Binder design against ribosome-binding factor A

The target is ribosome-binding factor A from a Candidatus Aminicenantes bacterium, possibly a single domain of the protein. The binder is a helical miniprotein of 85 residues.

Target sequence: MAKTRRQERVASLFQEALSEIIRRDLHLVPEAFVTVSGVEMTGDLKVARIYFQIFGQVSPAEILSYLEKRKGFIRRALASKVNLKYNPELIFFLDPRAEHEQKIDQLIEKIKKNESAHN

Starting binder: HDYSEKYSPREAELIYRILDLFEEIEELVEDSGLDPEILRFIRSQARSFKSKADNNGGLHENVLKQAEAYLEDILAEVRRAIAEQ

The predicted pose of the binder on its target:
């Protein structure tokens, strides 16, 4: 089933609020910054799937660990910014588009390095 | 670099702004006496951003606005830190 207007509105509000929370209230790691590239709500609005991109040289596992450790804080901050009947569970994902492109970039860099070494 | 082939005019403008912000921050930090690791961190972020901008059409306006806001905050912090030395 396609998303409802309510799901889409809540996802948009969550994306705006999360963007602000991450920028102003979280200090993940100095080597990288993180953006919220998307939010998807379940139809009952009880779960929010949060997709992020990483800019910098840090493992996605490290970023996920920081987000999981701060999940309670993030849920409370979201609740103060978005008025919902129930606070949703948050599930964090690396944006698959960003991960795909990073792998391609890494392969291209290896090819260029090997060409320079032979020539 | 011409981003207008992969991005909307608004997106391309934001990409150029972000690259300019990175360059301004790097220039300020390089001559500042601040912790030299700050420059390394900023360059790591800039390389990652530029790689995505050059090779990936997935930098939509919402993501770009977040990056811009983050870098405006960093620029202000760097200026404040330099002024306090």
């Amino acid at each position: 089933m396609a998303k409802t207007r309510r799901q889409e509105r809540v996802a948009s509000l969550f994306q705006e609020a999360l963007s602000e929370i991450i920028r102003r209230d979280l200090h993940l790691v100095p080597e990288a910054f993180v953006t919220v590239s998307g939010v998807e709500m379940t139809g009952d609005l009880k779960v929010a799937r949060i997709y992020f991109q990483i800019f910098g040289q840090v493992s996605p596992a490290e970023i996920l660990s920081y987000l999981e450790k701060r999940k309670g804080f993030i849920r409370r901050a979201l609740a103060s910014k978005v008025n919902l009947k129930y606070n949703p569970e948050l599930i964090f994902f690396l944006d698959p588009r960003a991960e795909h492109e990073q792998k391609i970039d890494q392969l291209i860099e290896k090819i260029k390095k090997n060409e320079s070494a032979h020539n | 670099h011409d981003y207008s082939e992969k991005y909307s005019p608004r997106e391309a403008e934001l990409i150029y702004r972000i690259l300019d912000l990175f360059e301004e921050i790097e220039e300020l930090v390089e001559d500042s006496g601040l912790d030299p690791e700050i420059l390394r961190f900023i360059r790591s972020q800039a390389r990652s951003f530029k790689s995505k901008a050059d090779n990936n059409g997935g930098l939509h306006e919402n993501v770009l606005k977040q990056a811009e806001a983050y870098l405006e905050d960093i620029l202000a912090e760097v200026r404040r830190a330099i002024a306090e030395q």

The site spans target strands carrying Phe33, Thr35, Val36, Ser37 and Phe55, the loops around Pro30 and Gly56, and helical residues including Gln15, Ser19 and Arg23. The binder faces it mainly with helices 2 and 3. All structures and outcomes here are computed rather than measured, and real binding may differ. Each trial makes replacements in the binder and is compared with the reference, the best design so far.

1. The Val63Tyr variant is predicted to bind far less strongly than the reference. Val63, in helix 3, rests against target Thr35, Ser37 and Phe55, whereas the variant has no reliable placement. A large aromatic ring probably cannot fit where the compact valine meets the strands.

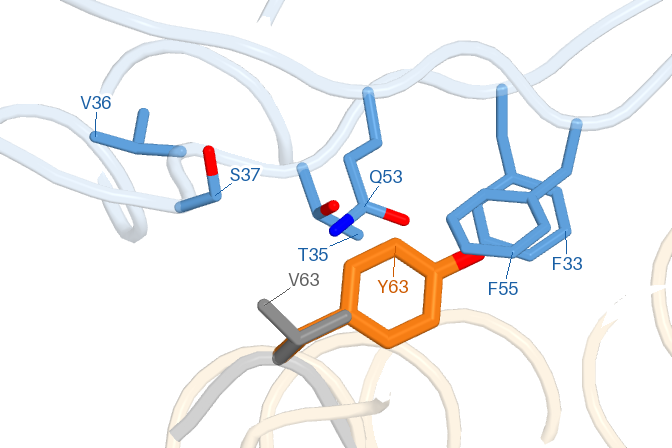
Val63Tyr overlaid on the earlier pose near target Thr35, Ser37 and Phe55, with the old side chain gray, the new one orange and target residues blue. The close-ups each come from a single predicted structure, whose polar contacts are dashed; only those that persist from model to model count as bonds in the text.

2. Phe49Tyr, Lys52Pro and Asn62Gln together probably leave the binder holding the target much less tightly. In the reference, Phe49 and Lys52 of helix 2 touch target Phe55, Lys52 hydrogen-bonds to the target's Ile54 backbone, and Asn62 meets target Gln15. The variant's position is uncertain. Proline could disrupt the helix, but its effect is not isolated.

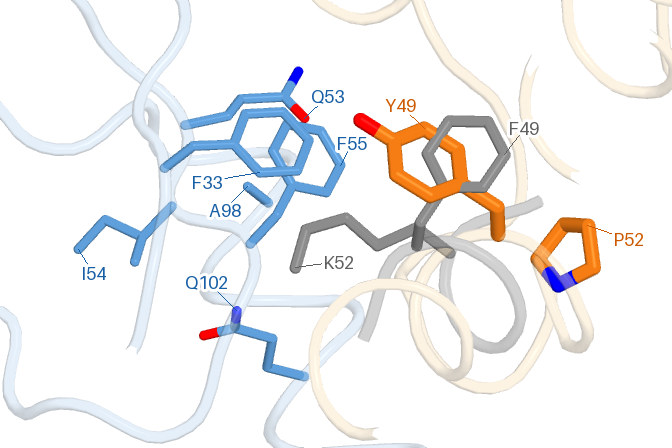
Lys52Pro and Phe49Tyr overlaid on the earlier pose near target Ile54 and Phe55.

3. For Asn62Lys, Tyr70Phe and Asp73Tyr, the computed verdict is a severely impaired binder. The original helix 3 residues contact target Gln15, Phe33 and Arg23, respectively, and no dependable pose emerges without them. Removing the charge of Asp73 rules out its salt bridge to Arg23, one possible contributor.

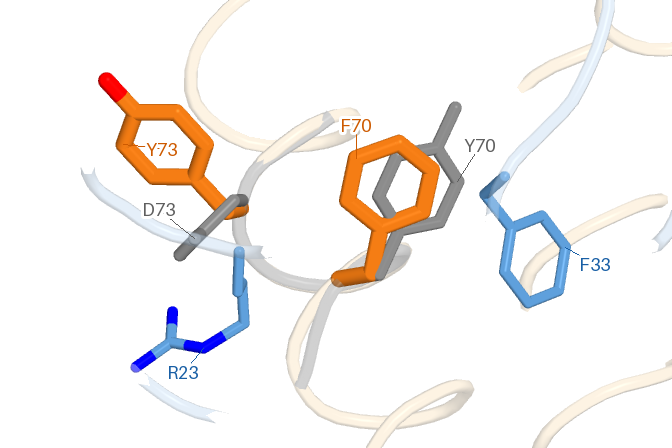
Tyr70Phe and Asp73Tyr overlaid on the earlier pose near target Arg23 and Phe33.

4. Gly58Asn shows a large predicted loss in affinity. Gly58, in the loop between helices 2 and 3, only grazes target Gln53 and Arg97, and the variant cannot be placed with confidence. Such faint contacts do not explain the loss; the loop may need glycine's small size or backbone freedom.

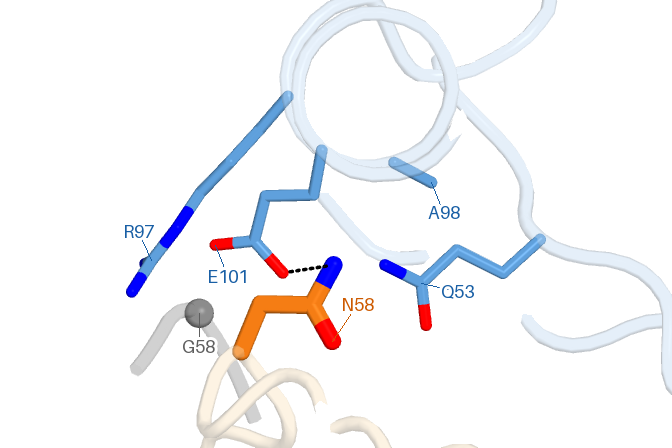
Gly58Asn near target Gln53, Arg97 and Glu101.

5. The Gln45Phe variant is expected to bind much more weakly than the reference. Gln45, in helix 2, hydrogen-bonds to the backbone of target Pro30 and lies against Ala32 and Phe33. Phenylalanine is bulkier and cannot make that bond, which may be why no trustworthy pose is found.

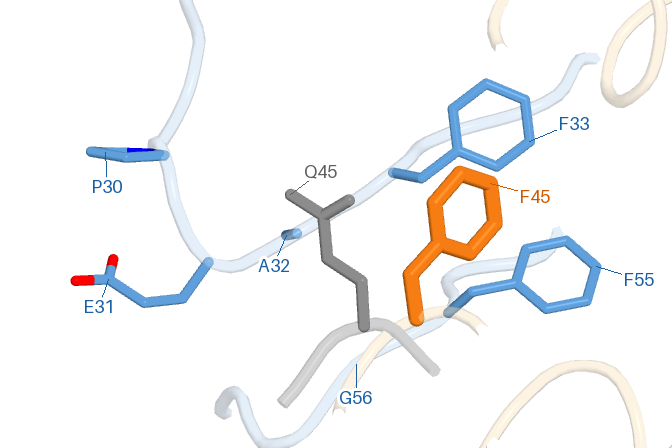
Gln45Phe near target Pro30, Ala32 and Phe33.

6. Gln66Tyr probably loosens binding greatly. From helix 3, Gln66 hydrogen-bonds to target Ser19 and the Val36 backbone while lying against Thr35. The variant's placement is unresolved. An amide can both donate and accept hydrogen bonds, in a geometry that tyrosine is unlikely to reproduce.

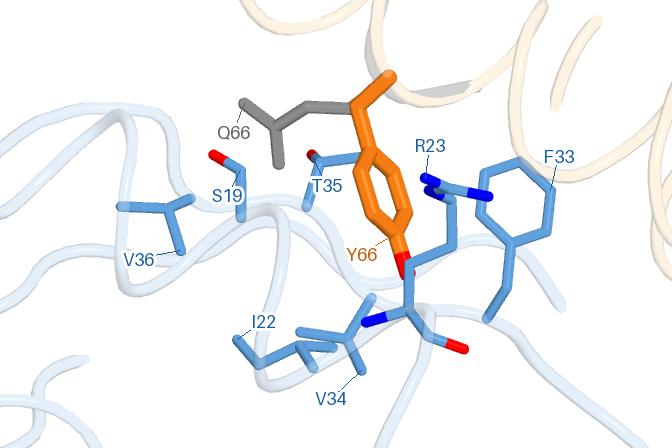
Gln66Tyr overlaid on the earlier pose near target Ser19, Thr35 and Val36.

7. Gln45Tyr, Val63Ser and Gln66Val give a binder predicted to be heavily impaired. They remove the amides that bond to target Pro30, Ser19 and Val36, along with the valine against target Phe55. With no credible pose and several changes at once, the loss cannot be apportioned.

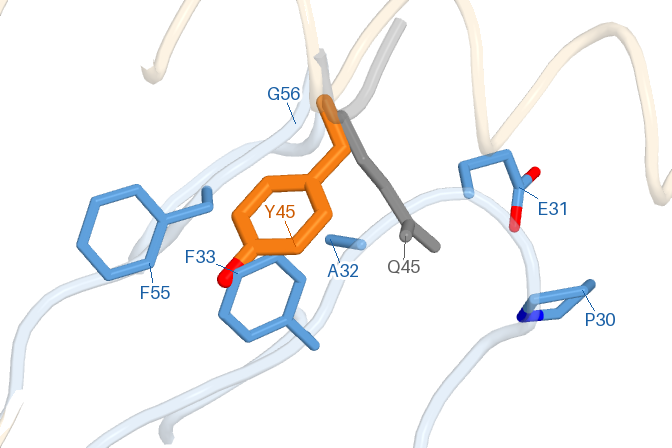
Gln45Tyr overlaid on the earlier pose near target Pro30, Ala32 and Phe33.

8. The variant with Gln45Lys, Asn55Ala and Tyr70Leu shows a steep fall in computed affinity. In the reference, Gln45 bonds to target Pro30, the binder's Asn55 bonds to target Asp105, and Tyr70 touches target Phe33. Where the variant sits is unclear, and any of the three replacements could contribute.

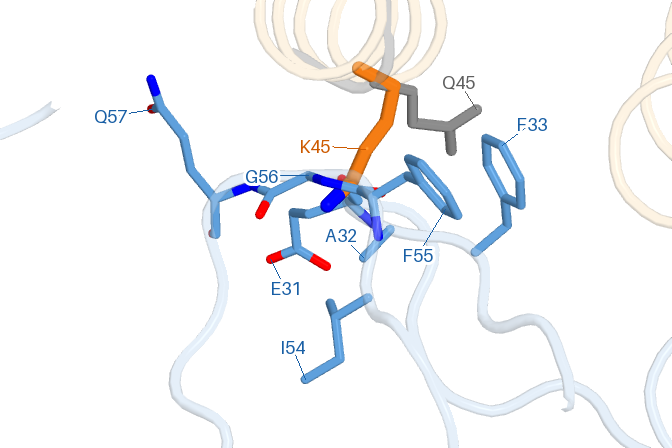
Gln45Lys overlaid on the earlier pose near target Ala32, Phe33 and Phe55.

9. The Phe41Asn variant is predicted to bind more strongly than the reference. Like the phenylalanine, Asn41 in helix 2 touches target Pro30 and Glu31, but it adds a hydrogen bond to the Val29 backbone. Binder Ile38 and Ile74 now reach Val29, and Tyr70 reaches target Arg23, although the hydrogen bonds from binder Ser51 and Lys52 disappear. The smaller, polar residue may let this loop settle closer. Phe41Asn is carried forward in the new reference.

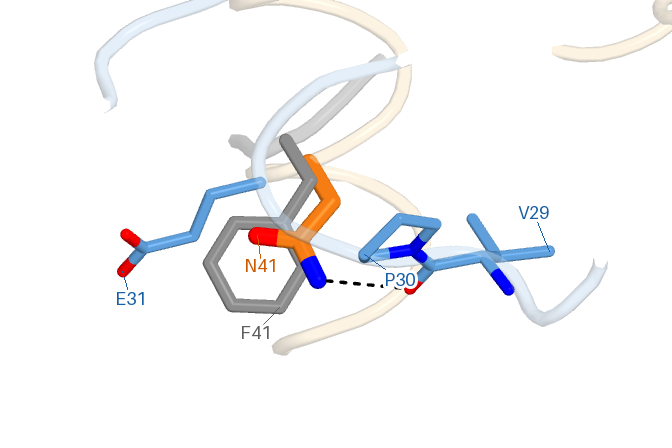
Phe41Asn near target Val29, Pro30 and Glu31.

10. Gln45Leu probably leaves the binder attached far less tightly. Leucine keeps the contacts with target Ala32 and Phe33 and adds Phe55, but the bond to the Pro30 backbone goes, as does that from binder Ser44 to the target's Gln57 backbone. Extra hydrophobic contact apparently does not make up for the amide.

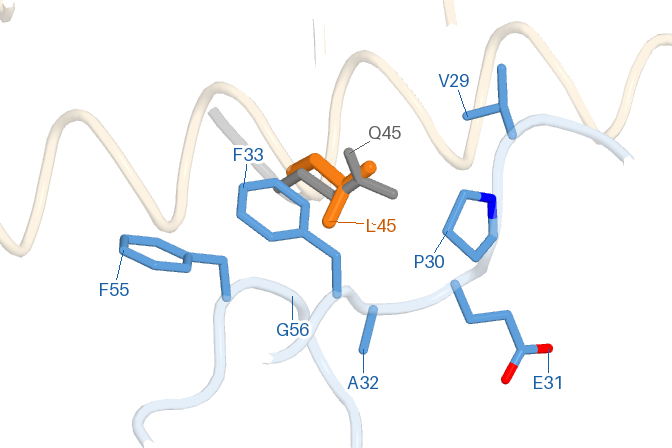
Gln45Leu near target Pro30, Ala32, Phe33 and Phe55.

11. For Gln45Glu, Phe49Leu and Glu77Gln, the modelled verdict is a badly impaired binder. The reference uses Gln45 at target Pro30 and Phe49 at target Phe55, while Glu77 has no lasting contact. The variant adopts no reliable pose. Charged glutamate cannot donate a hydrogen bond as glutamine does, a plausible but unisolated cause.

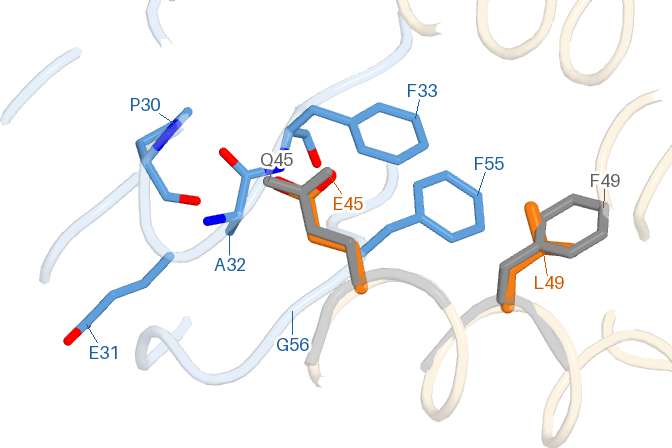
Gln45Glu and Phe49Leu overlaid on the earlier pose near target Pro30, Phe33 and Phe55.

12. Ile42Val, Gln66Leu and Glu77Ser bring a large loss in predicted affinity. Leu66 still touches target Thr35 and Val36, but forfeits the hydrogen bonds to Ser19 and Val36. The shorter Val42 no longer reaches target Val29, and position 77 remains out of steady contact. Binder Val63, Tyr70 and Ile74 also lose contacts. The result fits a need for glutamine at 66 without proving it.

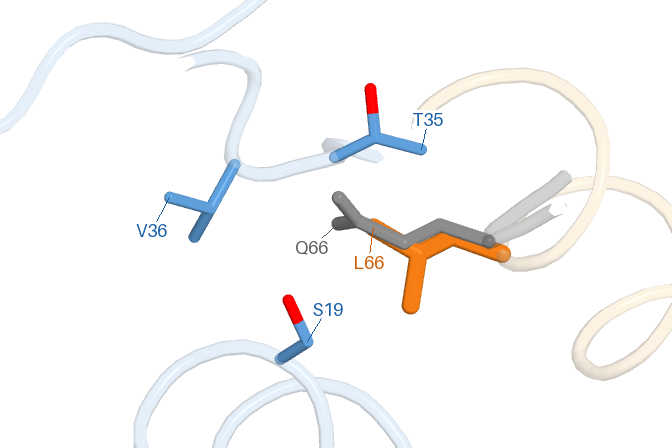
Gln66Leu near target Ser19, Thr35 and Val36.

13. The variant with Phe49Leu, Asn56Asp and Tyr70Leu is expected to bind far less strongly. The leucines keep their predecessors' partners, target Phe55 for position 49 and Arg23 and Phe33 for position 70. The binder's loop residue 56 stays marginal, brushing target His100 instead of Glu101. Binder Leu71 gains target Phe33, but Ile38 and Asn41 lose their links to Val29, and Gln45 leaves Ala32. Leucines may fill the aromatic positions less well.

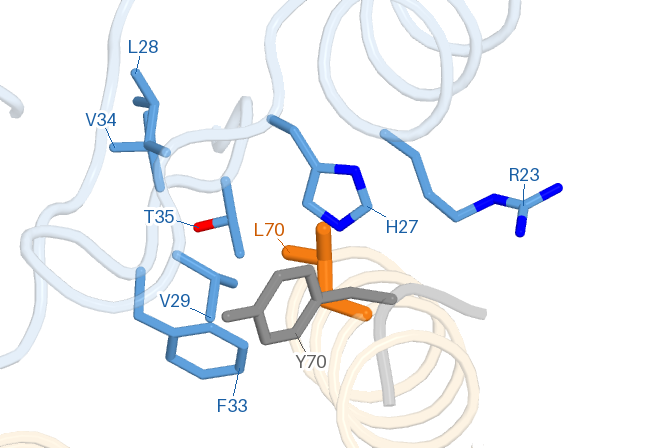
Tyr70Leu near target Arg23, Val29 and Phe33.

14. Ile38Val, Ile42Trp and Tyr70Arg probably weaken binding sharply. Both helix 2 positions lose target Val29, as do binder Asn41 and Ile74. Arg70 keeps target Phe33 but not Arg23, whose like charge may repel it. The interface thins around the Val29 loop, with no single replacement shown to be responsible.

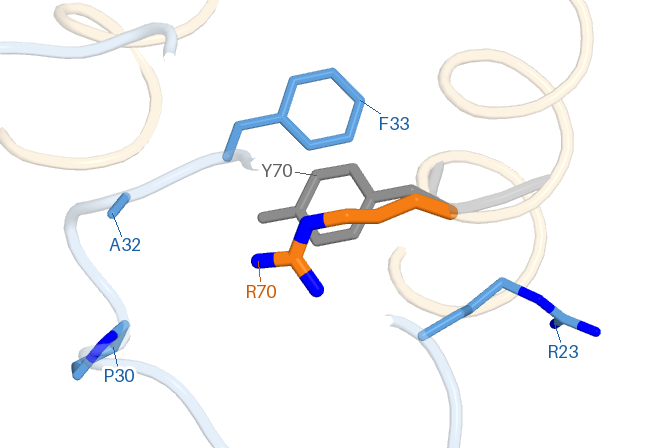
Tyr70Arg near target Arg23 and Phe33, with the old binder overlaid on the new pose.

15. For Asn55Arg, the predicted verdict is a roughly equivalent binder. The binder's Asn55, at the end of helix 2, only skims target Glu101, whereas arginine reaches Ile104 and forms a salt bridge with Asp105. An ion pair at the rim may gain little against competing water. The reference is unchanged.

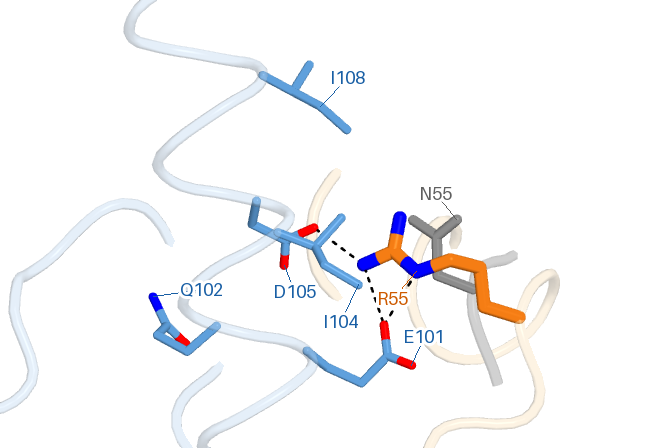
Asn55Arg near target Glu101, Ile104 and Asp105.

16. Ser44Gly, His60Asn and Asn62Ser together show a gain in predicted affinity. In helix 3, Ser62 hydrogen-bonds to target Gln15, where Asn62 bonded to the Val36 backbone. Gly44 gives up serine's bond to the target's Gln57 backbone, and loop position 60 shifts its faint contact from target Arg97 to Ser37. Binder Lys52 regains its bond to the target's Ile54 backbone, while Ile38 leaves Val29. Smaller side chains may ease the fit, but the credit belongs to the set. All three are carried forward in the new reference.

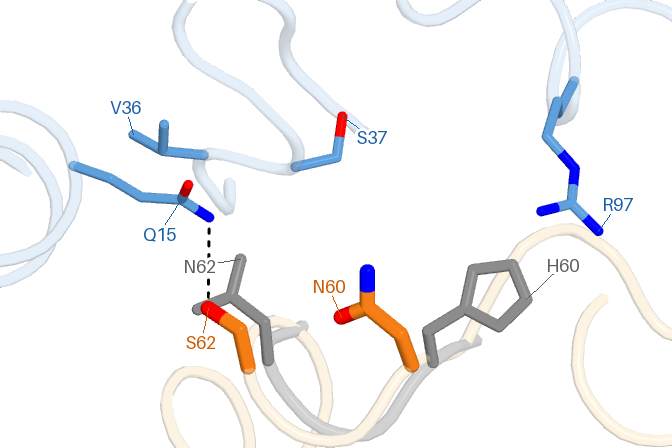
Asn62Ser and His60Asn near target Gln15, Val36, Ser37 and Arg97.

17. The variant with Gln45Met, Asn55Arg and Glu61Leu is predicted to bind less strongly than the reference. Gln45 now touches target Ala32 and Phe33 without its earlier hydrogen bond, and methionine adds Pro30. Arg55 pairs with target Glu101, and position 61 has no steady contact either way. Binder Phe22 in helix 1 loses target Phe33, which may offset the additions.

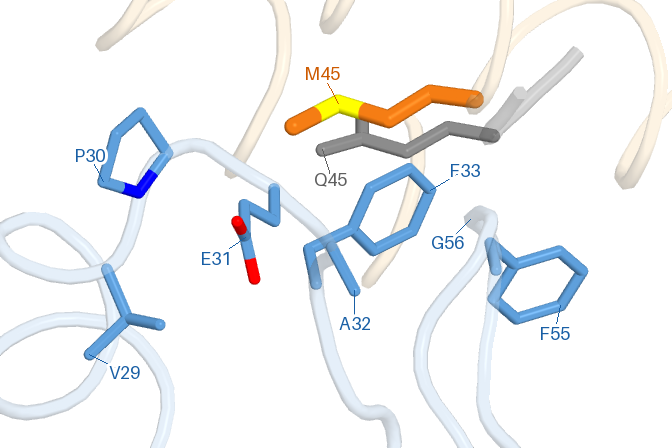
Gln45Met near target Pro30, Ala32 and Phe33.

18. Tyr70Phe probably leaves binding much weaker. The ring stays on target Phe33 but trades Arg23 for Pro30. Binder Ile38 and Asn41 gain contacts around target Val29, while Phe22 loses Phe33, Gln45 loses Ala32 and Ser62 loses Gln15. Since only a hydroxyl is removed, that group seems to help set the binder's position.

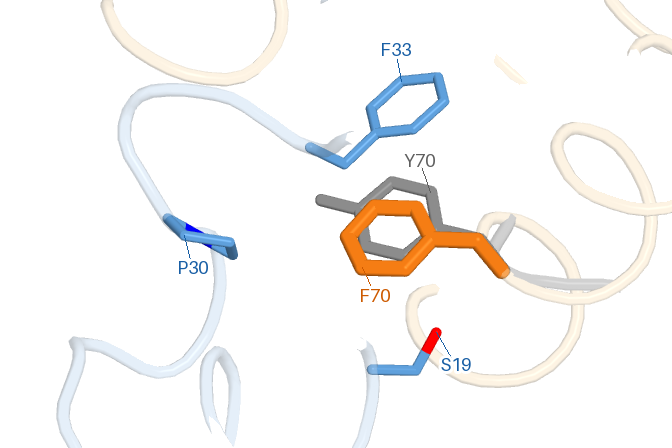
Tyr70Phe near target Ser19, Pro30 and Phe33, with the old binder overlaid on the new pose.

19. For Gln45Met alone, the computed verdict is an impaired binder. Methionine again adds target Pro30 to Ala32 and Phe33, and binder Ile38 regains Val29, but Phe22 again loses Phe33. This replacement could account for the loss in trial 17. The position appears to prefer glutamine's neutral amide, though the contacts do not fully explain why.

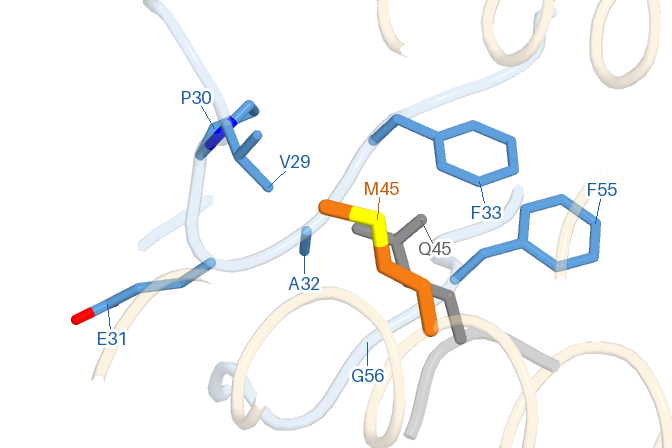
Gln45Met near target Val29, Pro30, Ala32 and Phe33.

The best design comes from trial 16 and carries Phe41Asn, Ser44Gly, His60Asn and Asn62Ser. It is predicted to bind far better than the starting binder, with a confidently modelled interface.

Final binder: HDYSEKYSPREAELIYRILDLFEEIEELVEDSGLDPEILRNIRGQARSFKSKADNNGGLNESVLKQAEAYLEDILAEVRRAIAEQ

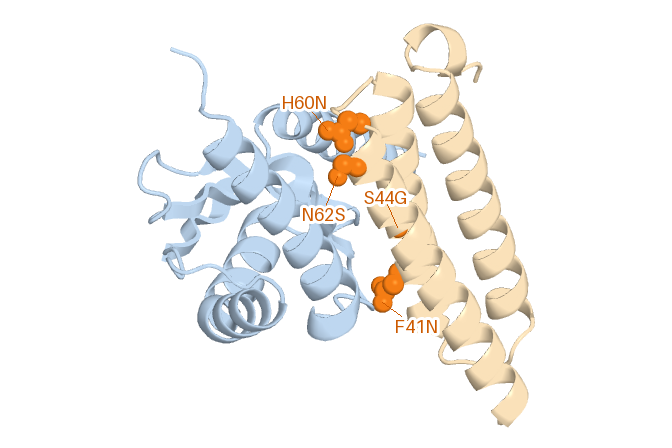
The final complex, with the target pale blue, the binder pale orange and side chains that differ from the start as orange spheres.

The predictions favor a binder that covers target Phe33 and Phe55 and surrounds them with well-placed polar groups. Binder Phe22, Gln45, Ala67 and Tyr70 meet Phe33, while Ser48, Phe49, Lys52, Leu59 and Val63 meet Phe55. Single replacements support glutamine at 45, compact valine at 63, hydrogen-bonding glutamine at 66, tyrosine with its hydroxyl at 70, and glycine at 58, whose backbone bonds to target Gln53 in the final design.

Beside the target's Val29 loop, asparagine is favored over phenylalanine at binder position 41. Gly44, Asn60 and Ser62 are supported only as a group, and the salt bridge from Asp73 to target Arg23 is retained but never tested alone. The predictions argue against aromatic bulk at 45, 63 or 66, hydrophobic substitutes for Gln45, and reliance on an extra salt bridge at the rim.